The target was an HTH iclR-type domain-containing protein from Caulobacteraceae.

Target sequence: MSVGDQALEPNEKIAAIVTAELLLRIACSMNKEFGADYNGFIVYLTILATGVGRVFRADGFDPSVDPDLVGLVNAQGISRAGVSRTTGIPKETVRRKVEDLIARGLVRESSKDGSLKPNFEAPAPNFTDHIARNTISIRRFAHELRRHAGMEF

Starting nanobody, numbered sequentially along the chain: QVQLQESGGGLVQPGGSLRLSCAASGRTSSLGMMGWFRQAPGKGREFVASINGLNGIKDYTDSVKGRFTISRDNAKNTMYLQMNNLKPEDTATYYCARSYGYYLDRNESLYDHWGQGTQVTVSS

Predicted structure:
């Protein structure tokens, strides 16, 4: 995964390998909910990230306060075309995945403008378990970057 | 804190060209989406173009397709809008915008940082 235009240093190459391991752990942890439907998973994550992002960008955000994500995440949605442009997934594929996510109760569609939002009022089964596993994976990732790539955080 | 500064606007005759620049300063490594919006006198702000920081996918409003090209130079932390074959209806204040997220949508509410604007006037 290259976002830059320069040759990679050796520690950056190692970090890419460690990053691939993180991605694998996250992908495998979601198999119970999404199986091998990685497009469905990525579509869902895009909708989730749009909704959650307003919480972190709000004036006066305080990470020591316990956020009620259900009430806060429903402020802004993304269009189907926006999901397609964000991810590169073809628009017709996005349409079908969104239909499935709505049917499963994971995503809601706004009656005002058709924008898509996560539905935290009816969260996916094992939502707490997924958060816990991802937190462990993130901590392991940070440790591996420090140990194997010499990165400090 | 991110600051955005547009430049390159001006007065141009129909059919002419301009290149707008949007330089970002401050901490910009967390910003993934960049876009251009415009506002004509007495009108609301409307989407013009955007570029996805992750996959390079570009989006344009229909009225500028084929005439405008969005691009970026990551080394200079700068976004550009090349505007060719300009028409009087392109007259507007042009704003650059960036978001914390990596999601590409035309909804201006999803953009977190805005420049002060640069005027483009197309008249004979």
């Amino acid at each position: 995964m290259s976002v830059g235009d320069q040759a990679l240093e050796p520690n950056e190459k190692i970090a890419a390998i460690v990053t691939a391991e993180l991605l694998l752990r996250i992908a495998c942890s979601m198999n119970k909910e999404f199986g091998a439907d990685y497009n469905g998973f990525i579509v869902y994550l895009t909708i989730l990230a749009t909704g959650v992002g307003r919480v972190f960008r709000a004036d006066g955000f305080d990470p020591s306060v316990d956020p009620d994500l259900v009430g806060l995440v429903n402020a802004q949605g993304i269009s189907r075309a926006g999901v397609s442009r964000t991810t590169g997934i073809p628009k017709e594929t996005v349409r079908r995945k969104v239909e499935d996510l709505i049917a499963r109760g994971l995503v809601r569609e706004s009656s005002k403008d058709g924008s898509l939002k996560p539905n935290f009022e009816a969260p996916a089964p094992n939502f707490t378990d997924h958060i816990a596993r991802n937190t462990i994976s993130i901590r392991r990732f940070a440790h591996e970057l420090r140990r194997h790539a010499g990165m400090e955080f | 804190q991110v600051q955005l500064q547009e430049s390159g606007g001006g007065l141009v005759q129909p059919g002419g060209s301009l290149r707008l620049s949007c330089a970002a300063s401050g901490r910009t490594s967390s910003l993934g989406m960049m876009g251009w919006f415009r506002q004509a006198p007495g009108k609301g702000r409307e989407f013009v173009a955007s570029i996805n920081g992750l996959n390079g996918i570009k989006d344009y409003t229909d009225s500028v397709k084929g005439r405008f090209t969005i691009s970026r130079d990551n080394a200079k932390n700068t976004m550009y809008l090349q505007m060719n074959n300009l028409k009087p209806e392109d007259t507007a204040t042009y704003y650059c915008a960036r978001s914390y997220g990596y999601y590409l949508d035309r909804n201006e509410s999803l953009y977190d940082h805005w420049g002060q604007g640069t005027q483009v006037t197309v008249s004979s």

All structures and outcomes here were computed, and no affinity was measured.

## Variant 1: CDR2 and CDR3

D59->E, R106->Y and D112->E decreased predicted affinity, and no reliable pose emerged. Binder D59 had formed a salt bridge with target R85, R106 had rested against that arginine despite their like charges, and D112 had lacked a stable contact. The longer glutamate or the bulky tyrosine may have fitted poorly around R85.

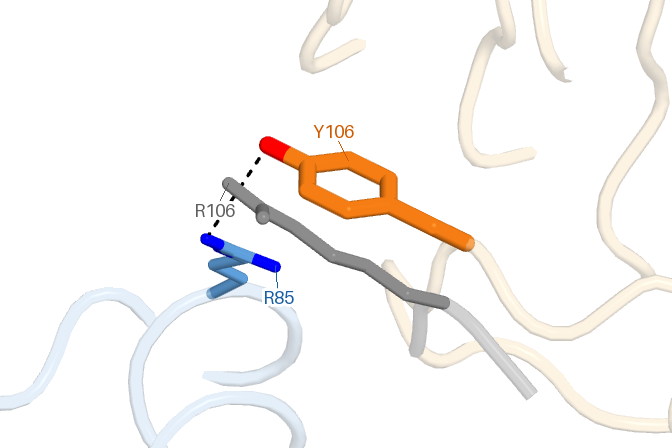
R106->Y near target R85, with the old side chain gray, the new one orange and target residues blue. These views use one predicted model apiece and draw its polar contacts as dashes; the text follows the consensus of the predictions, so the two can differ.

## Variant 2: CDR3 positions 102 and 110

With Y102->F and L110->F, predicted affinity increased. Binder Y102 had only grazed target T86, whereas F102 packed against it. F110 extended the leucine's contact with target Q76 to T50, G77 and I78, suggesting that a broad nonpolar ring suited this patch. Packing elsewhere shifted, with gains and losses. This variant became the parent sequence.

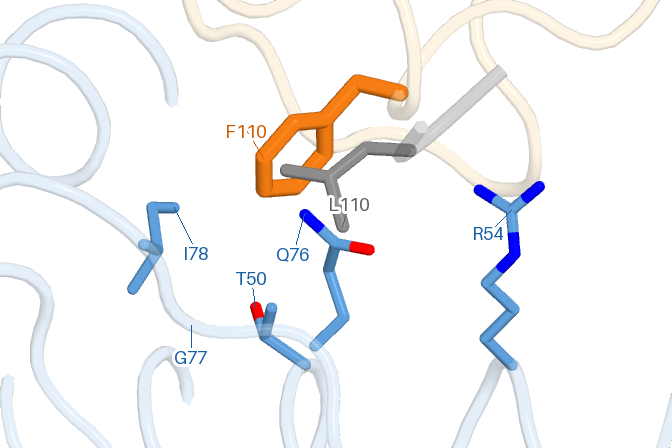
L110->F with target T50, R54, Q76, G77 and I78.

## Variant 3: CDR3 positions 102, 104 and 110

F102->Y, L104->T and F110->V sharply decreased predicted affinity and left the pose uncertain. Valine probably could not span the patch covered by binder F110. The β-branched threonine may also have disturbed the backbone hydrogen bond from position 104 to target T86.

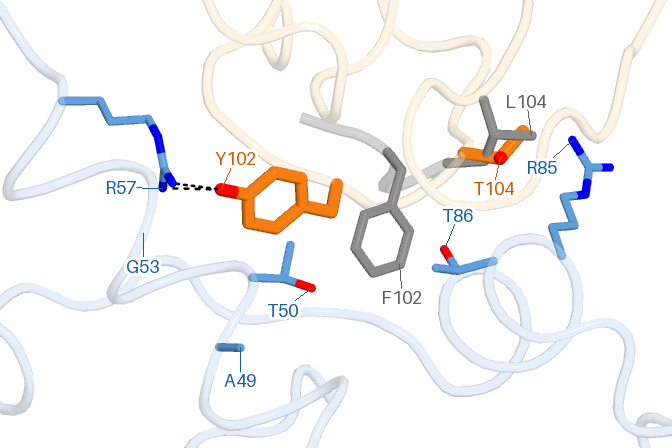
F102->Y and L104->T with target A49, T50, G53, R57, R85 and T86.

## Variant 4: CDR3 positions 100 and 105

Predicted affinity decreased greatly with Y100->F and D105->A, and the complex could not be modelled reliably. Binder Y100 had lain against target R54, while D105 had hydrogen-bonded to the backbone and side chain of target S79. Alanine has no polar side chain to do this, a plausible cause of the loss.

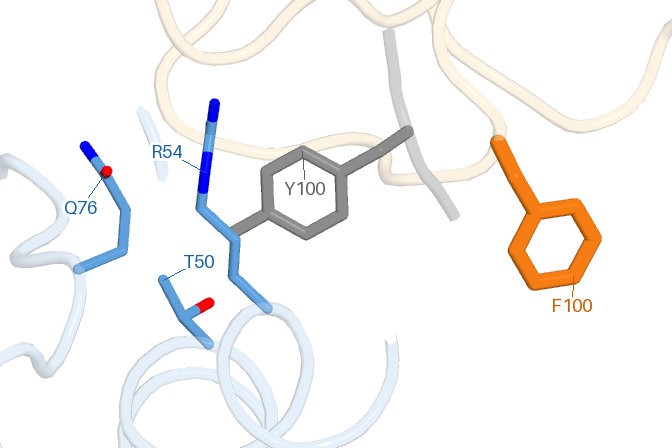
Y100->F laid onto the parent's pose, with target T50, R54 and Q76.

## Variant 5: positions 57 and 110

I57->R and F110->N brought a large decrease in predicted affinity, with no dependable pose. Binder I57 in CDR2 had touched target G88, so arginine there may have put positive charge too near target R85. The small, polar asparagine was also an unlikely substitute for the packing of F110.

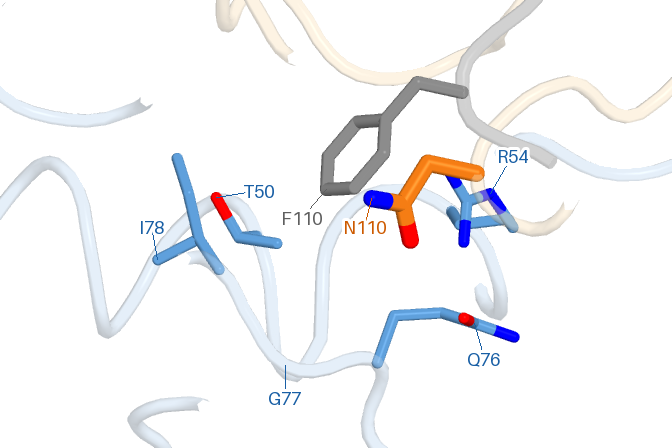
F110->N with target T50, R54, Q76, G77 and I78.

## Variant 6: positions 55, 57 and 109

Combining N55->Y, I57->V and S109->P decreased predicted affinity steeply and left the binder's placement unresolved. Binder S109 had hydrogen-bonded to target Q76 and, through its backbone, to target R54. Proline lacks both a hydroxyl and a backbone NH, and so may have broken this arrangement. Tyrosine may also have crowded target residues 85–88, which N55 had only brushed.

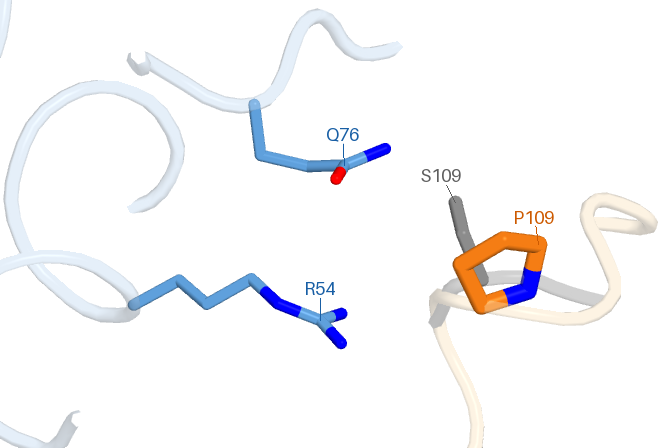
S109->P laid onto the parent's pose, with target R54 and Q76.

## Variant 7: positions 29, 100 and 112

S29->G, Y100->W and D112->V increased predicted affinity. Where binder Y100 had packed against target R54, W100 lay along helical T50, G53, R54 and R57. The glycine's lack of a side chain probably left room for the larger ring. Binder V112 only skimmed R54, and position 29 in CDR1 still had no stable contact. Tryptophan was thus the likeliest contributor, though not isolated. All three mutations entered the parent sequence.

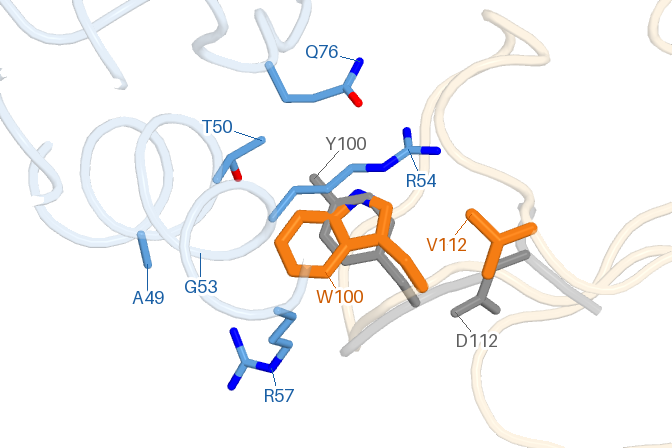
Y100->W and D112->V with target A49, T50, G53, R54, R57 and Q76.

## Variant 8: positions 30, 33 and 104

Predicted affinity increased with S30->D, M33->T and L104->Q. Binder Q104 kept the backbone hydrogen bond to target T86 and added packing against target R85, perhaps because a long, neutral polar side chain sits comfortably beside arginine. Binder N55 gained a hydrogen bond to the R85 backbone, and D105 packed against target G82. Neither CDR1 position had a stable contact before or after, so any contribution was presumably indirect. This became the parent sequence.

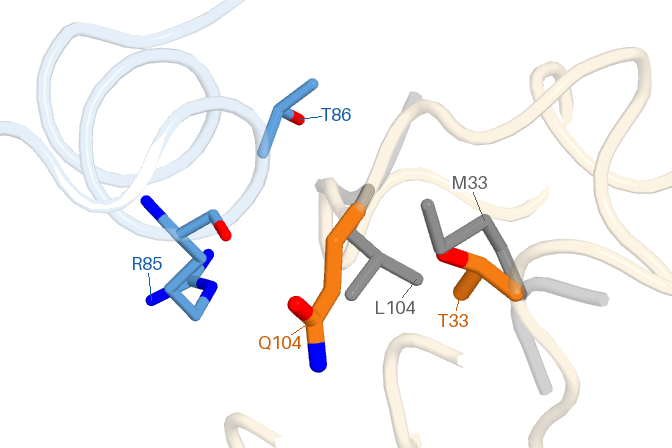
L104->Q and M33->T with target R85 and T86.

## Variant 9: CDR3 positions 103, 105 and 109

Y103->H, D105->N and S109->D decreased predicted affinity substantially. Binder H103 reached beyond the tyrosine's target partners, T46 and A49, but the pose shifted. N105 bonded to the backbone of target G77 in place of S79, and D109 exchanged target R54 and Q76 for R57. Binder N52 and N55 lost hydrogen bonds to the target backbone around R85. The new contacts apparently did not compensate.

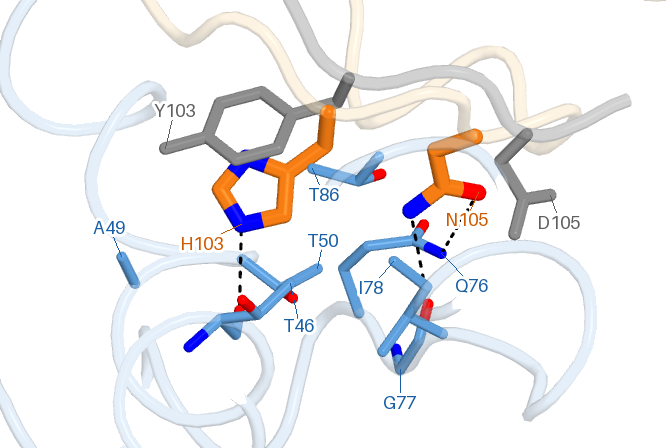
Y103->H and D105->N with target T46, A49, T50, Q76, G77, I78 and T86.

## Variant 10: positions 59, 105 and 106

A large decrease in predicted affinity followed D59->T, D105->F and R106->Q, and no trustworthy pose remained. The mutations removed the carboxylates that had engaged target R85 and S79. Any benefit from removing the binder's positive charge near R85 was seemingly outweighed.

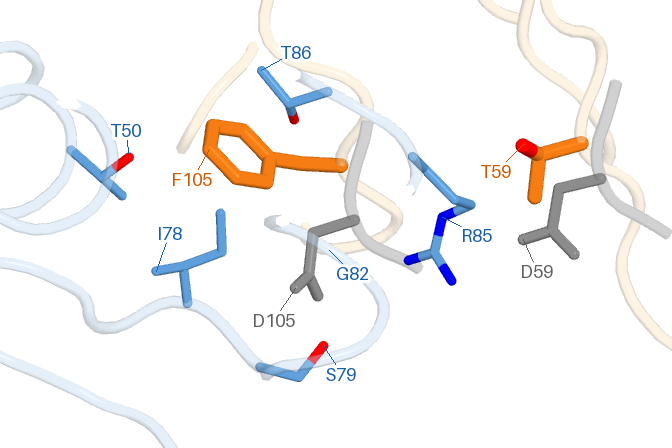
D105->F and D59->T with target T50, I78, S79, G82, R85 and T86.

## Variant 11: CDR3 positions 104 and 110

Q104->E and F110->W decreased predicted affinity sharply, even though binder E104 added a salt bridge to target R85. W110 retained target T50 and I78 but lost Q76, while binder I57 and D105 lost packing against target R85 and G82, respectively. Tryptophan may have been too large, or another acid beside binder D105 unfavorable. The modest contact changes did not fully explain the drop.

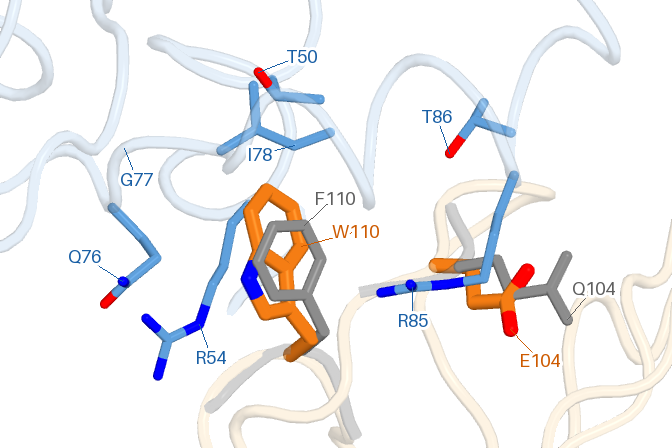
F110->W and Q104->E with target T50, R54, Q76, G77, I78, R85 and T86.

## Variant 12: CDR3 positions 102, 103 and 106

Under F102->Y, Y103->K and R106->N, predicted affinity decreased heavily and the pose became unreliable. The binder rings at 102 and 103 had covered target T86, T46 and A49. A hydroxyl and a charged lysine may have suited those small helical residues poorly.

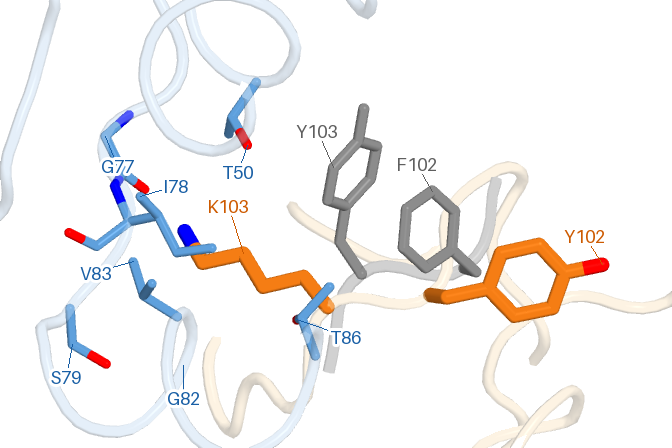
Y103->K and F102->Y laid onto the parent's pose, with target T50, G77, I78, S79, G82, V83 and T86.

## Variant 13: CDR3 positions 100, 104 and 110

W100->Y, Q104->L and F110->E greatly decreased predicted affinity, without a credible pose. The first two mutations restored earlier residues, probably reducing packing on target T50, G53 and R85. Glutamate replaced the ring against target T50, Q76 and I78, where burying a charge would likely be costly.

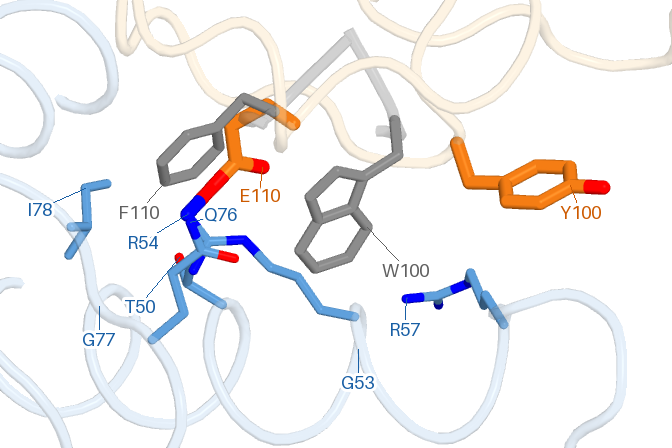
F110->E and W100->Y with target T50, G53, R54, R57, Q76, G77 and I78.

## Variant 14: CDR3 positions 102 and 104

Predicted affinity decreased by a wide margin with F102->Y and Q104->F. As in the starting design, binder Y102 made only glancing contact with target T86. F104 packed against target R85 and T86 and kept its backbone hydrogen bond, but binder N55 lost its bond to the R85 backbone and I57 its packing there. The added bulk may have displaced CDR2.

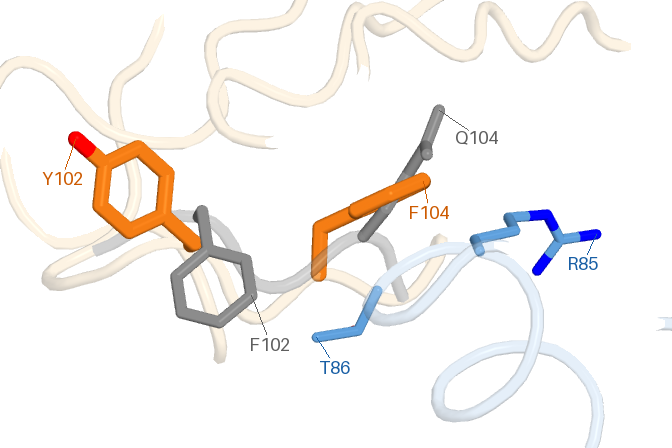
Q104->F and F102->Y with target R85 and T86.

## Variant 15: CDR3 positions 100, 104 and 110

W100->Y, Q104->L and F110->Q produced a steep decrease in predicted affinity. Binder Y100 moved from target T50, G53 and R54 to R57 and A58. Q110 traded aromatic packing for a hydrogen bond to the backbone of target G77. L104 stayed against target R85 and T86, but binder N52 and N55 lost backbone hydrogen bonds to that segment. Scattered new polar contacts seemingly could not replace these interactions.

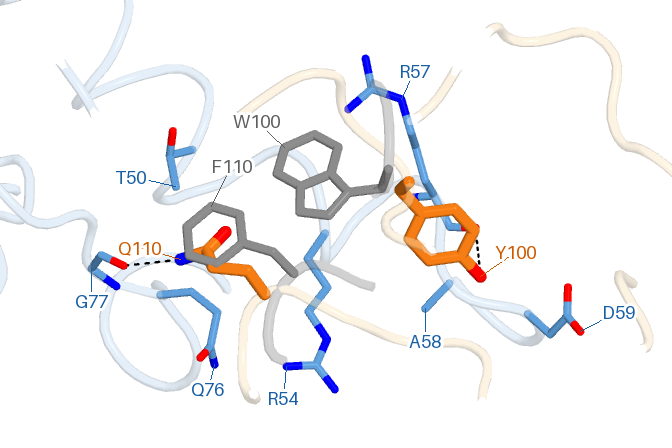
W100->Y and F110->Q with target T50, R54, R57, A58, D59, Q76 and G77.

## The resulting design and the target's preferences

Variant 8 was the best overall, with a confidently modelled interface and far higher predicted affinity than the start. It carried S29->G, S30->D, M33->T, Y100->W, Y102->F, L104->Q, L110->F and D112->V.

Final sequence: QVQLQESGGGLVQPGGSLRLSCAASGRTGDLGTMGWFRQAPGKGREFVASINGLNGIKDYTDSVKGRFTISRDNAKNTMYLQMNNLKPEDTATYYCARSWGFYQDRNESFYVHWGQGTQVTVSS

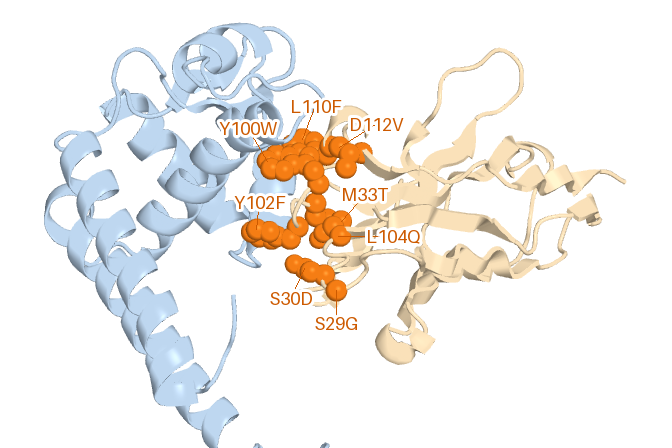
The whole final complex, with the target pale blue, the binder pale orange and side chains that differ from the start as orange spheres.

Because mutations always came in groups, individual preferences remained inferences. The predictions favored aromatic packing from CDR3: tryptophan at binder position 100 over target T50, G53 and R54, phenylalanine at 102 against T86, tyrosine at 103 against T46 and A49, and phenylalanine at 110 across T50, Q76 and I78.

They also favored specific polar partners: binder D105 for target S79, S109 for R54 and Q76, and N52 and N55 for the backbone of R85 and T86. The side chain of target R85 was best served by a salt bridge from binder D59 and packing from I57 and neutral Q104.

The predictions disfavored every variant that replaced binder D105, restored tyrosine at 102, or put a smaller, polar, charged or larger residue in place of F110. Removing R106 never came with a gain, despite its like charge near target R85, and new contacts did not help predicted affinity when the CDR2 hydrogen bonds were lost.